# Side-chain substitutions in a minibinder designed against MlaC

The target was the putative phospholipid-binding protein MlaC from Alphaproteobacteria: MLSRRTFLHGGLAASTTLALPGPLLAAAPSKAIDGSAAFIKTLAAQAIDILQPSGSKIEAREAQFRELLSAGFDMPFIARFVLGKYWRKTTPQQRADYQALFTEFILQSYSRRMGGFSGETFTVSGARAAGKKDVLVRTQIDRAGGLAIKAEWRVRPKDGRYRIIDIMVEGVSMAVTQRSEFNAVVRQHGMQGLLQILRARTQNFGVAS

The starting design was a 76-residue minibinder: EKEIKPKFKRVFFRAEVLLYLLSGDGKVKIDFDKGTFVYRSPDLTVHIKGNNIDVYDRFPEARRLYRKILKKVLKR

The two are predicted to dock like this:
């Protein structure tokens, strides 16, 4: 009879009652750490809602999912980070093409990863500072009949806004891995080769289904 | 086609998740009786049997990268 959905991962309220002397507050969690965890919880709940089976076509759900990812991920930052040292060696047109294709590549990849979200449980299990600017939010997706997927989301809080700049899956950074792969392609075949590969990988996704 | 059982080998499942996240367009075939794992996409093919990891990618640095990552995952 109780809540039939997974509780919000917000058992966080249990310890925040404060009876504080004067101006010094006792050991409250960092606002950036708590905010980053809440940001990931909210983003995940929104993604799950979009990805539930519906009468909508895949393209319509992908458009909604694209908008959600654009609001949550710092795609310009990630695209530039992934291109690394080759960013400044691209022409303005190559750079524009690359950013559009990278964004499409990522959105298509994540849509495939999130397809058929039914009966899974998403849990935010903790968060911690990561360097001076970032927060790693620890999460887990439990699937009926399958092994859990563990991911840590690197969030960069700035001016009250939160954006994802990396995902670490089973201890492996997706952004760093993509940078190494893209740099290898550009070293071997130039920016033209990278753009051709990205075009090939993204040109059929918008009409395939 | 065989359904993935709830408790298939953790190592092959981790490899599948990671390769799918990184490549995004591959297909997986796992033979638990022979202990083999094959991931195949247009740009990347990975074969795992026991401790052997063979990576087929047209870019040598990508081959080394995927082998390094998969060795790390397989040790867990």
């Amino acid at each position: 009879m109780l809540s039939r959905r997974t509780f919000l991962h917000g058992g966080l309220a249990a310890s925040t009652t404060l009876a504080l002397p004067g101006p010094l507050l006792a050991a409250a969690p960092s606002k950036a750490i708590d905010g980053s965890a809440a940001f990931i919880k909210t983003l995940a709940a929104q993604a799950i809602d979009i990805l539930q089976p519906s009468g909508s076509k895949i393209e319509a759900r992908e458009a909604q999912f694209r908008e959600l990812l654009s609001a949550g991920f710092d795609m310009p930052f990630i695209a530039r980070f992934v291109l690394g040292k080759y960013w400044r060696k691209t022409t303005p047109q190559q750079r524009a093409d690359y950013q559009a294709l990278f964004t499409e590549f990522i959105l298509q990849s994540y849509s495939r990863r999130m397809g058929g979200f039914s009966g899974e449980t998403f849990t935010v299990s903790g968060a911690r500072a990561a360097g001076k600017k970032d927060v790693l939010v620890r999460t887990q997706i439990d699937r009926a009949g399958g092994l859990a997927i563990k991911a840590e989301w690197r969030v960069r809080p700035k001016d009250g806004r939160y954006r994802i700049i990396d995902i670490m899956v089973e201890g492996v950074s997706m952004a760093v891995t993509q940078r190494s792969e893209f740099n290898a392609v550009v070293r071997q075949h130039g920016m033209q080769g990278l753009l051709q590969i990205l075009r090939a990988r993204t040109q059929n996704f918008g009409v395939a289904s | 086609e065989k359904e993935i059982k709830p408790k298939f080998k953790r190592v092959f499942f981790r490899a599948e998740v990671l390769l799918y996240l990184l490549s995004g367009d591959g297909k997986v075939k796992i033979d638990f009786d022979k202990g083999t794992f094959v991931y195949r996409s247009p740009d990347l093919t990975v074969h795992i049997k026991g401790n052997n990891i063979d990576v087929y990618d047209r870019f040598p640095e990508a081959r080394r990268l995927y082998r390094k990552i998969l060795k790390k995952v397989l040790k867990r």

The site had two adjoining parts. Helix 1 of the binder lay against target strand residues Leu147, Ile149 and Val169 and reached Met174 and the basic pair Arg112 and Arg113. Helix 2 and the loop before it covered a helical stretch of the target from Thr177 to His189.

All structures were computed, and each outcome reflects a prediction about the interface rather than a measured affinity. Each candidate was compared with the template, the best design up to that point. Substitutions always refer to the binder.

## 1. L22E and K72R

Binder Leu22, in helix 1, rested against target Met174 and Thr177, while Lys72, in helix 2, only grazed target Gly171. The candidate ranked worse and could not be placed reliably on the target. A carboxylate probably suited the largely nonpolar contact at position 22 poorly, although the substitutions were not separated.

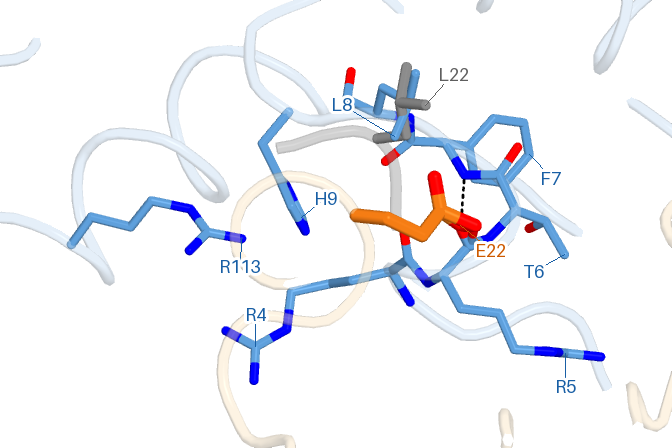
L22E is shown with target Arg113 and residues Arg4 to His9, with the old side chain gray, the new one orange and target residues blue. These views use one predicted model apiece and draw its polar contacts as dashes; a bond that most other predictions lack is treated as absent in the text.

## 2. L18Y

Leu18, in binder helix 1, contacted target Val172. Predicted binding was weaker with tyrosine, and no dependable binding mode emerged. The larger, hydroxyl-bearing ring may have fitted poorly where an aliphatic side chain had sat.

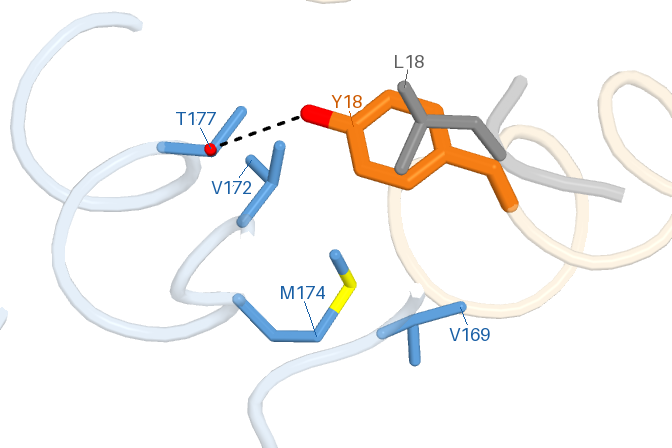
L18Y is shown with target Val169, Val172, Met174 and Thr177.

## 3. K72S

This substitution shortened binder Lys72, which had only a marginal contact with target Gly171. The result was a predicted loss, with the binder's position left uncertain. So light a contact did not readily explain it.

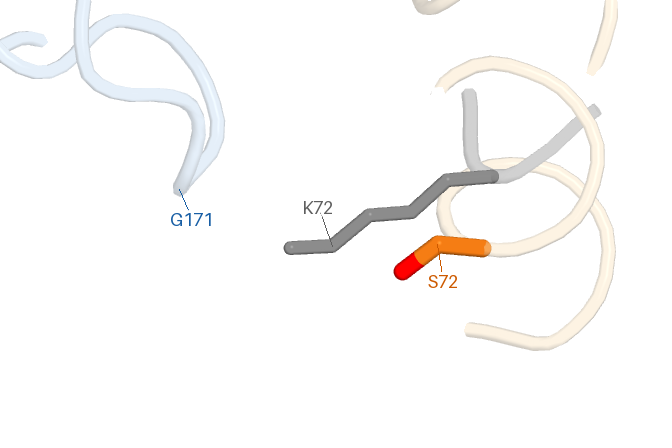
K72S is shown beside target Gly171.

## 4. D25L

Asp25, in the binder loop after helix 1, brushed target Arg112. The modelled interaction got weaker with leucine, and no reliable complex was obtained. Removing a negative charge near the target's arginines may have been the cost.

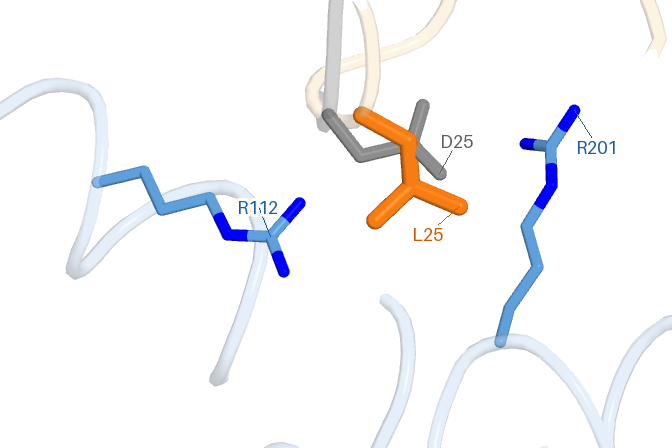
D25L is overlaid on the template's pose, with target Arg112 and Arg201.

## 5. F13Y

Phe13, in binder helix 1, lay against target Arg143, Leu147 and Ile149. Tyrosine gave a predicted gain, and this candidate became the template.

Tyr13 kept those contacts and added target Ala148. The binder also shifted: the backbone at Leu22 and Gly24 formed hydrogen bonds to target Arg201 and Arg113, respectively, and binder Glu61 reached target Gln188. The ring probably preserved the nonpolar packing while its hydroxyl was tolerated at a partly polar edge, though some benefit may have come from the shift.

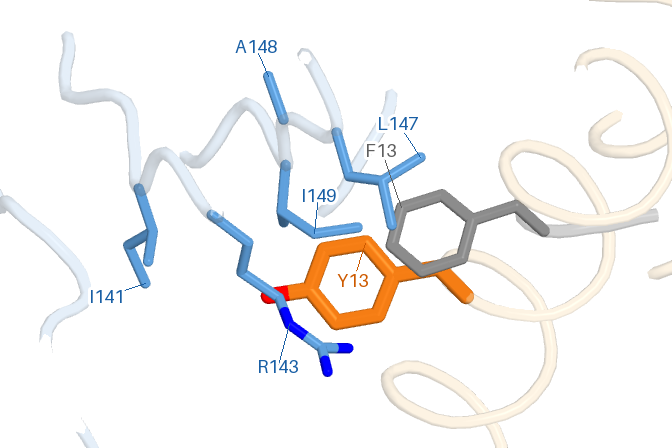
F13Y is shown with target Ile141, Arg143, Leu147, Ala148 and Ile149.

## 6. R10Y and F59I

In the template, helix 1 residue Arg10 skimmed target Leu147, and loop residue Phe59 covered target Val185, His189 and Ile197. The pair ranked worse.

Tyr10 settled against Leu147, but Ile59 retained only Val185. The hydrogen bond from the binder's Leu22 backbone to target Arg201 disappeared, as did the salt bridge between binder Asp25 and target Arg112. These losses may have outweighed the added packing, but this candidate alone could not assign them to either substitution.

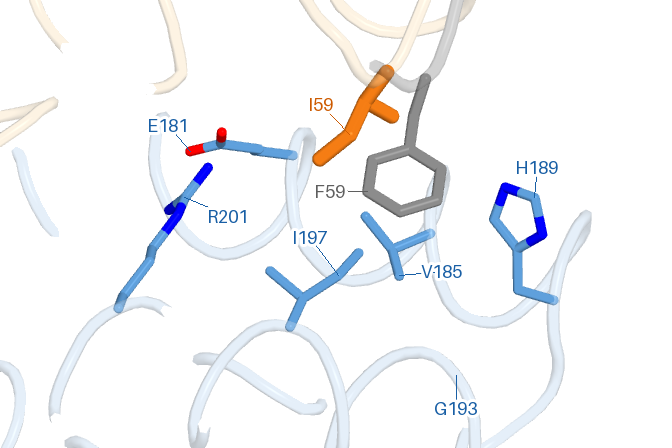
F59I is shown with target residues including Val185, His189 and Ile197.

## 7. R76Q

The binder's terminal Arg76 had hydrogen-bonded to the backbone of target Glu170 in the starting design, but had no persistent contact in the template. Glutamine caused a large predicted loss and left the docking unresolved. The template's contacts did not account for this, although a positive charge near Glu170 may have mattered.

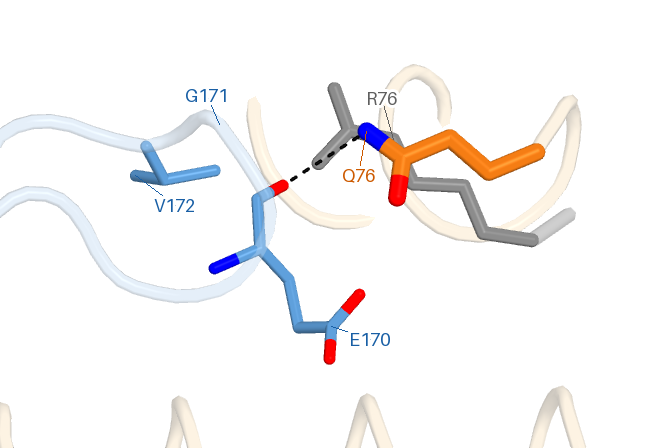
R76Q is shown with target Glu170, Gly171 and Val172.

## 8. L18E and F59L

Binder Leu18 now lay against target Val169 and Met174, and Phe59 against target Val185, His189 and Ile197. Predicted binding was much weaker, with no trustworthy placement. Putting a charge against the hydrophobic partners of position 18 was a plausible cause, but the effect of Leu59 was not isolated.

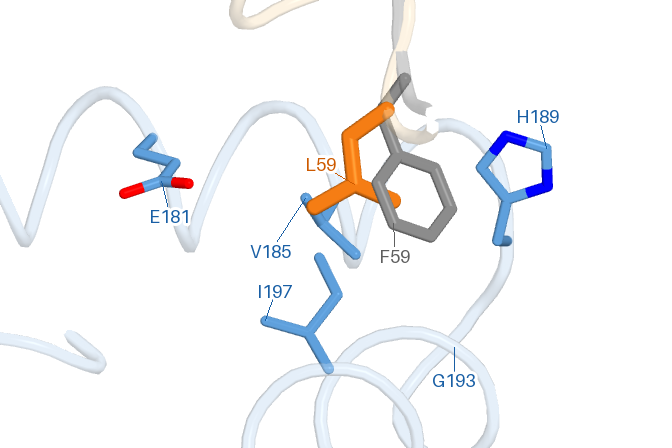
F59L is overlaid on the template's pose, with target residues including Val185, His189 and Ile197.

## 9. R76H

Binder Arg76, still without a lasting target contact, was changed to histidine. This candidate ranked far worse and had no well-defined binding mode. Histidine, like glutamine, is shorter than arginine and largely uncharged, so reach or charge may have been needed, though the template's contacts showed no such role.

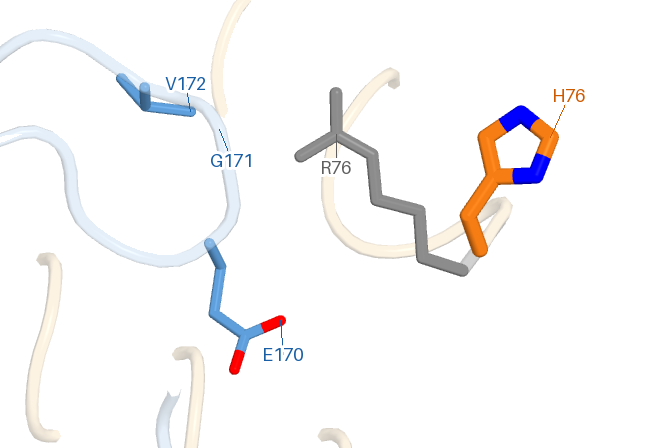
R76H is overlaid on the template's pose, with target Glu170, Gly171 and Val172.

## 10. K9R and E61M

Binder Lys9, in helix 1, touched target Leu147. Glu61, in helix 2, contacted target Ala184 and Gln188 and formed a salt bridge with Arg187. The modelled interaction got weaker.

The binder adopted a different pose, in which Arg9 had no stable partner. Met61 lay among target Phe105, Phe182, Ile197 and Leu198, with a backbone hydrogen bond to Gln178. Trading a salt bridge for a hydrophobic side chain may have encouraged this rearrangement, although K9R could also have contributed.

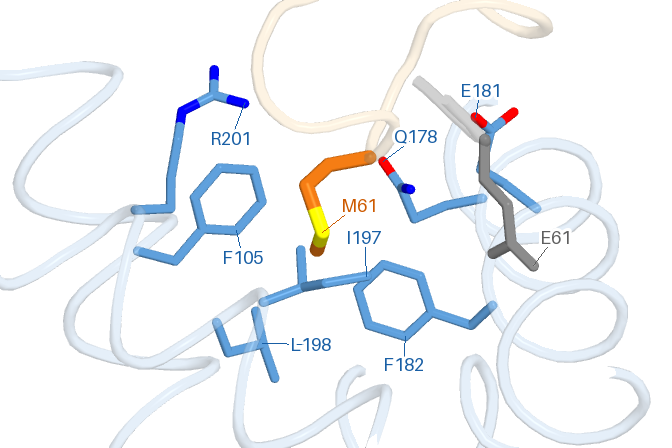
E61M is shown with the old binder overlaid on the new pose, near target residues including Phe105, Gln178, Phe182, Ile197 and Leu198.

## 11. F59R

Arginine replaced binder Phe59, the loop residue covering target Val185, His189 and Ile197. A large predicted loss followed.

Arg59 gave up that packing and sat near the like charge of target Arg201. The binder shifted, Tyr13 lost target Arg143 and Ile149, and the Leu22 backbone lost a hydrogen bond to target Gln178. Charge repulsion and the loss of a nonpolar contact probably unsettled both parts of the interface.

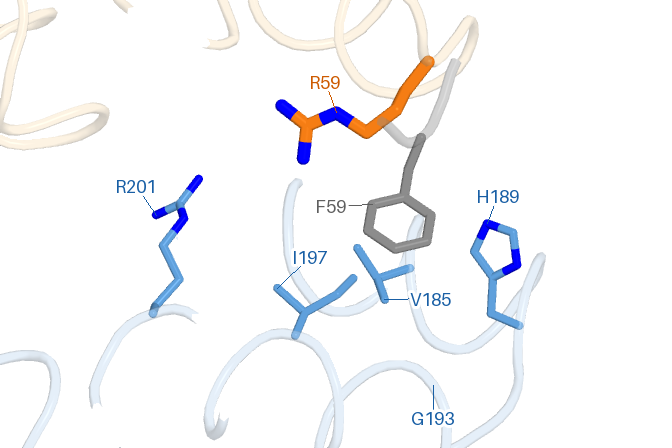
F59R is shown with target residues including Val185, His189, Ile197 and Arg201.

## 12. D25E

Binder Asp25 lay against target Arg112 and formed a salt bridge with it. With glutamate, predicted binding was far weaker and the complex could not be modelled with confidence. Charge alone was therefore insufficient. Together with D25L, this suggested that aspartate's short reach, or its effect on loop shape, mattered.

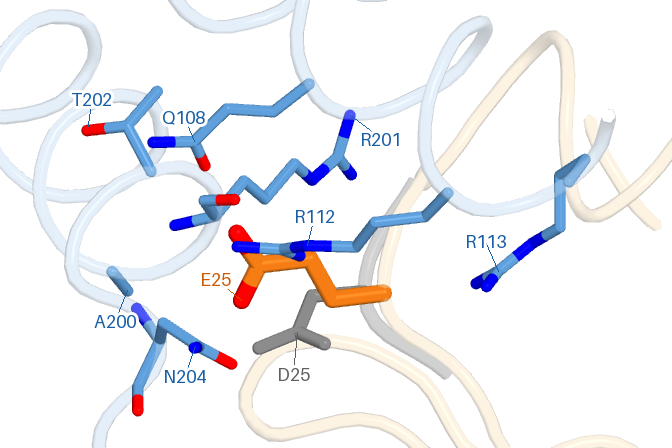
D25E is overlaid on the template's pose, with target residues including Arg112, Arg113 and Arg201.

## 13. F59I

Isoleucine was introduced alone at binder Phe59, whose ring contacted target Val185, His189 and Ile197. The modelled interaction got much stronger, and the candidate became the template, carrying F13Y and F59I.

Ile59 kept Val185 and His189, released Ile197 and added Ala184 and Gln188. Binder Leu65 gained contact with target Thr177, and Lys72 hydrogen-bonded to the backbone of target Gly171, while Glu61 lost Gln188. The compact, branched side chain probably let helix 2 sit more closely against the target. Because candidate 6 had the same template, its loss appeared to stem from R10Y, at least in combination with Ile59.

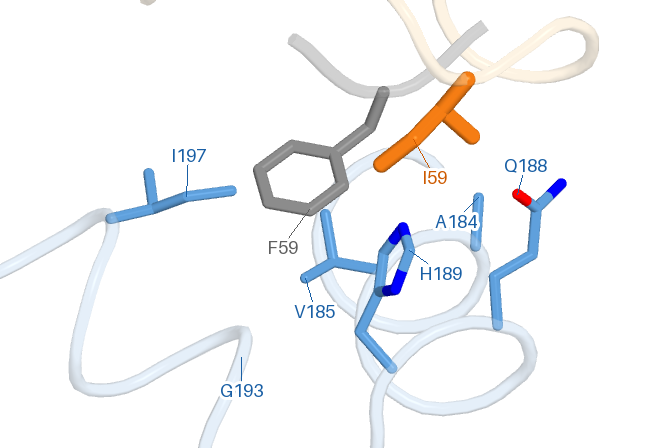
F59I is shown with target residues including Ala184, Val185, Gln188 and His189.

## 14. K27E and I69M

Lys27, in binder strand 1, had no regular target contact, whereas Ile69, in helix 2, rested on target Val172 and Thr177. The combination ranked far worse.

Glu27 made only slight contact with target Arg113, and Met69 kept only Val172. Binder Tyr13 lost target Ala148, Leu65 lost Thr177, and the Leu22 backbone lost its hydrogen bond to Arg201. Flexible methionine may have supported helix 2 less well than isoleucine, but the charge reversal at position 27 could not be excluded as the cause.

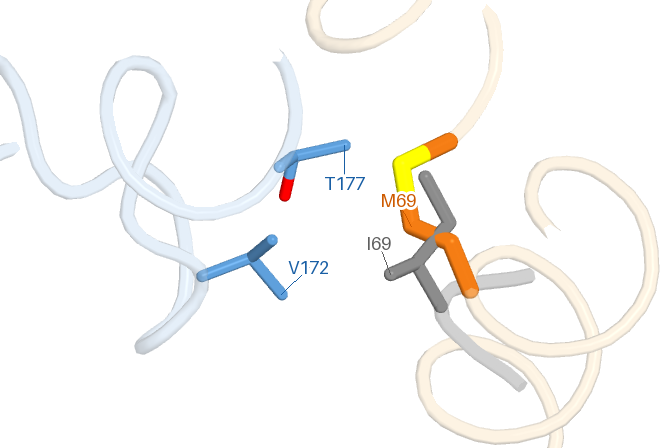
I69M is shown with target Val172 and Thr177.

## 15. L70F

Leu70, in binder helix 2, made no sustained contact with the target. Phenylalanine produced a large predicted loss, with no reliable docking. Interface contacts offered no explanation; the larger ring may have disturbed the binder's own packing.

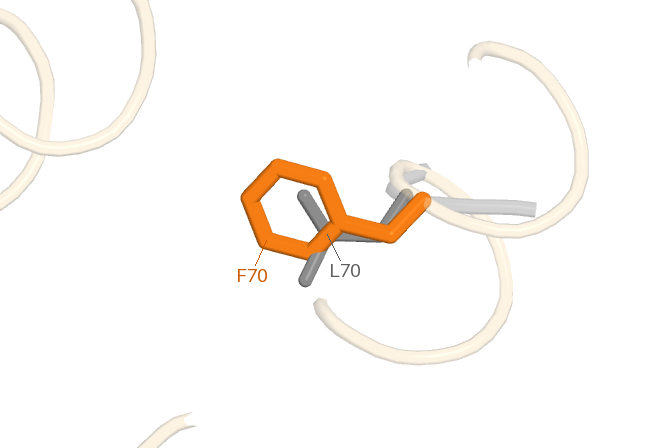
L70F is overlaid on the template's pose, with no target residue close enough to be drawn.

## 16. Y20H and A62I

Tyr20, in binder helix 1, lay against target Arg113, and Ala62, in helix 2, had no consistent partner. Predicted binding was stronger, and both substitutions were carried into the template.

His20 kept the Arg113 contact and added a hydrogen bond to it. Ile62 reached target Glu181 and Ala184, and binder Asp57 no longer sat near the like charge of Glu181. The hydrogen bond, the filled gap and the reduced repulsion could each have helped, so neither substitution could be credited alone.

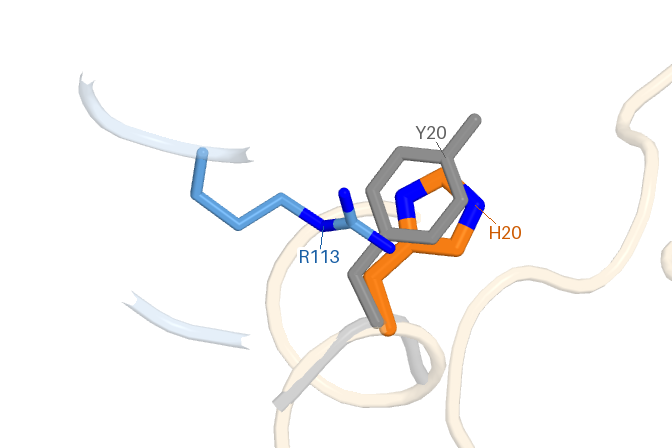
Y20H is shown with target Arg113.

## 17. S41T

Ser41, in binder strand 2, had no enduring target contact. Threonine left predicted binding essentially unchanged, and the template was retained.

Thr41 also stayed off the interface, which probably explained the tolerance. Binder His20 gained contact with target Ser109 and a hydrogen bond to its backbone, while the binder's Ser23 backbone lost one to target Arg201.

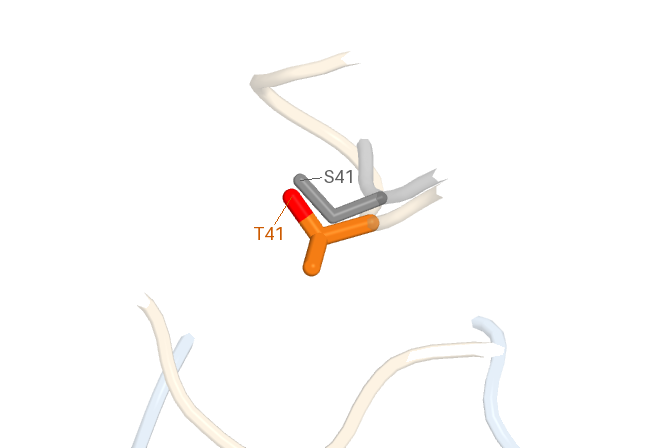
S41T is shown with no target residue close enough to be drawn.

## Final design

The best design overall was candidate 16, carrying F13Y, Y20H, F59I and A62I: EKEIKPKFKRVFYRAEVLLHLLSGDGKVKIDFDKGTFVYRSPDLTVHIKGNNIDVYDRIPEIRRLYRKILKKVLKR

It ranked far better than the starting design, and its interface was predicted with confidence.

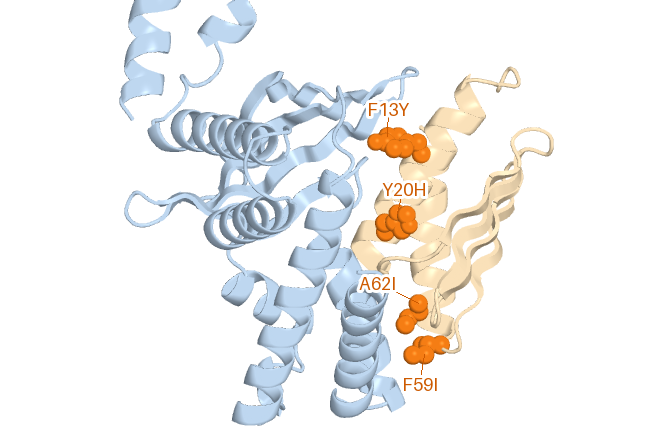
The final complex is shown with the target pale blue, the binder pale orange and the side chains that differ from the start as orange spheres.

## What the predictions favor against MlaC

On binder helix 1, the predictions favored tyrosine at position 13, against the target surface from Arg143 to Ile149. Val17, Leu18, Leu21 and Leu22 supplied aliphatic cover for target Ile149, Val169, Val172 and Met174. On the other side, compact hydrophobic residues suited the target's helical face: Ile59 most clearly, alongside Leu65 and Ile69. His20 and Ile62 were favored as a pair.

Polar contacts bordered this core in the final model. Binder Asp25 paired with target Arg112 and Arg113, Asp43 with Arg201, and Glu61 with Arg187. Binder Tyr66 hydrogen-bonded to target Glu181, while Lys72 and Arg76 reached the target backbone at Gly171 and Glu170.

The predictions argued against arginine at binder position 59, added aromatic bulk at 18 or 70, and tyrosine at 10 alongside Ile59. Acids at 18 or 22 and methionine at 61 or 69 were also suspect, though tested only in pairs. Asp25, Lys72 and Arg76 were best left in place, since replacing them brought predicted losses even when their contacts looked minor.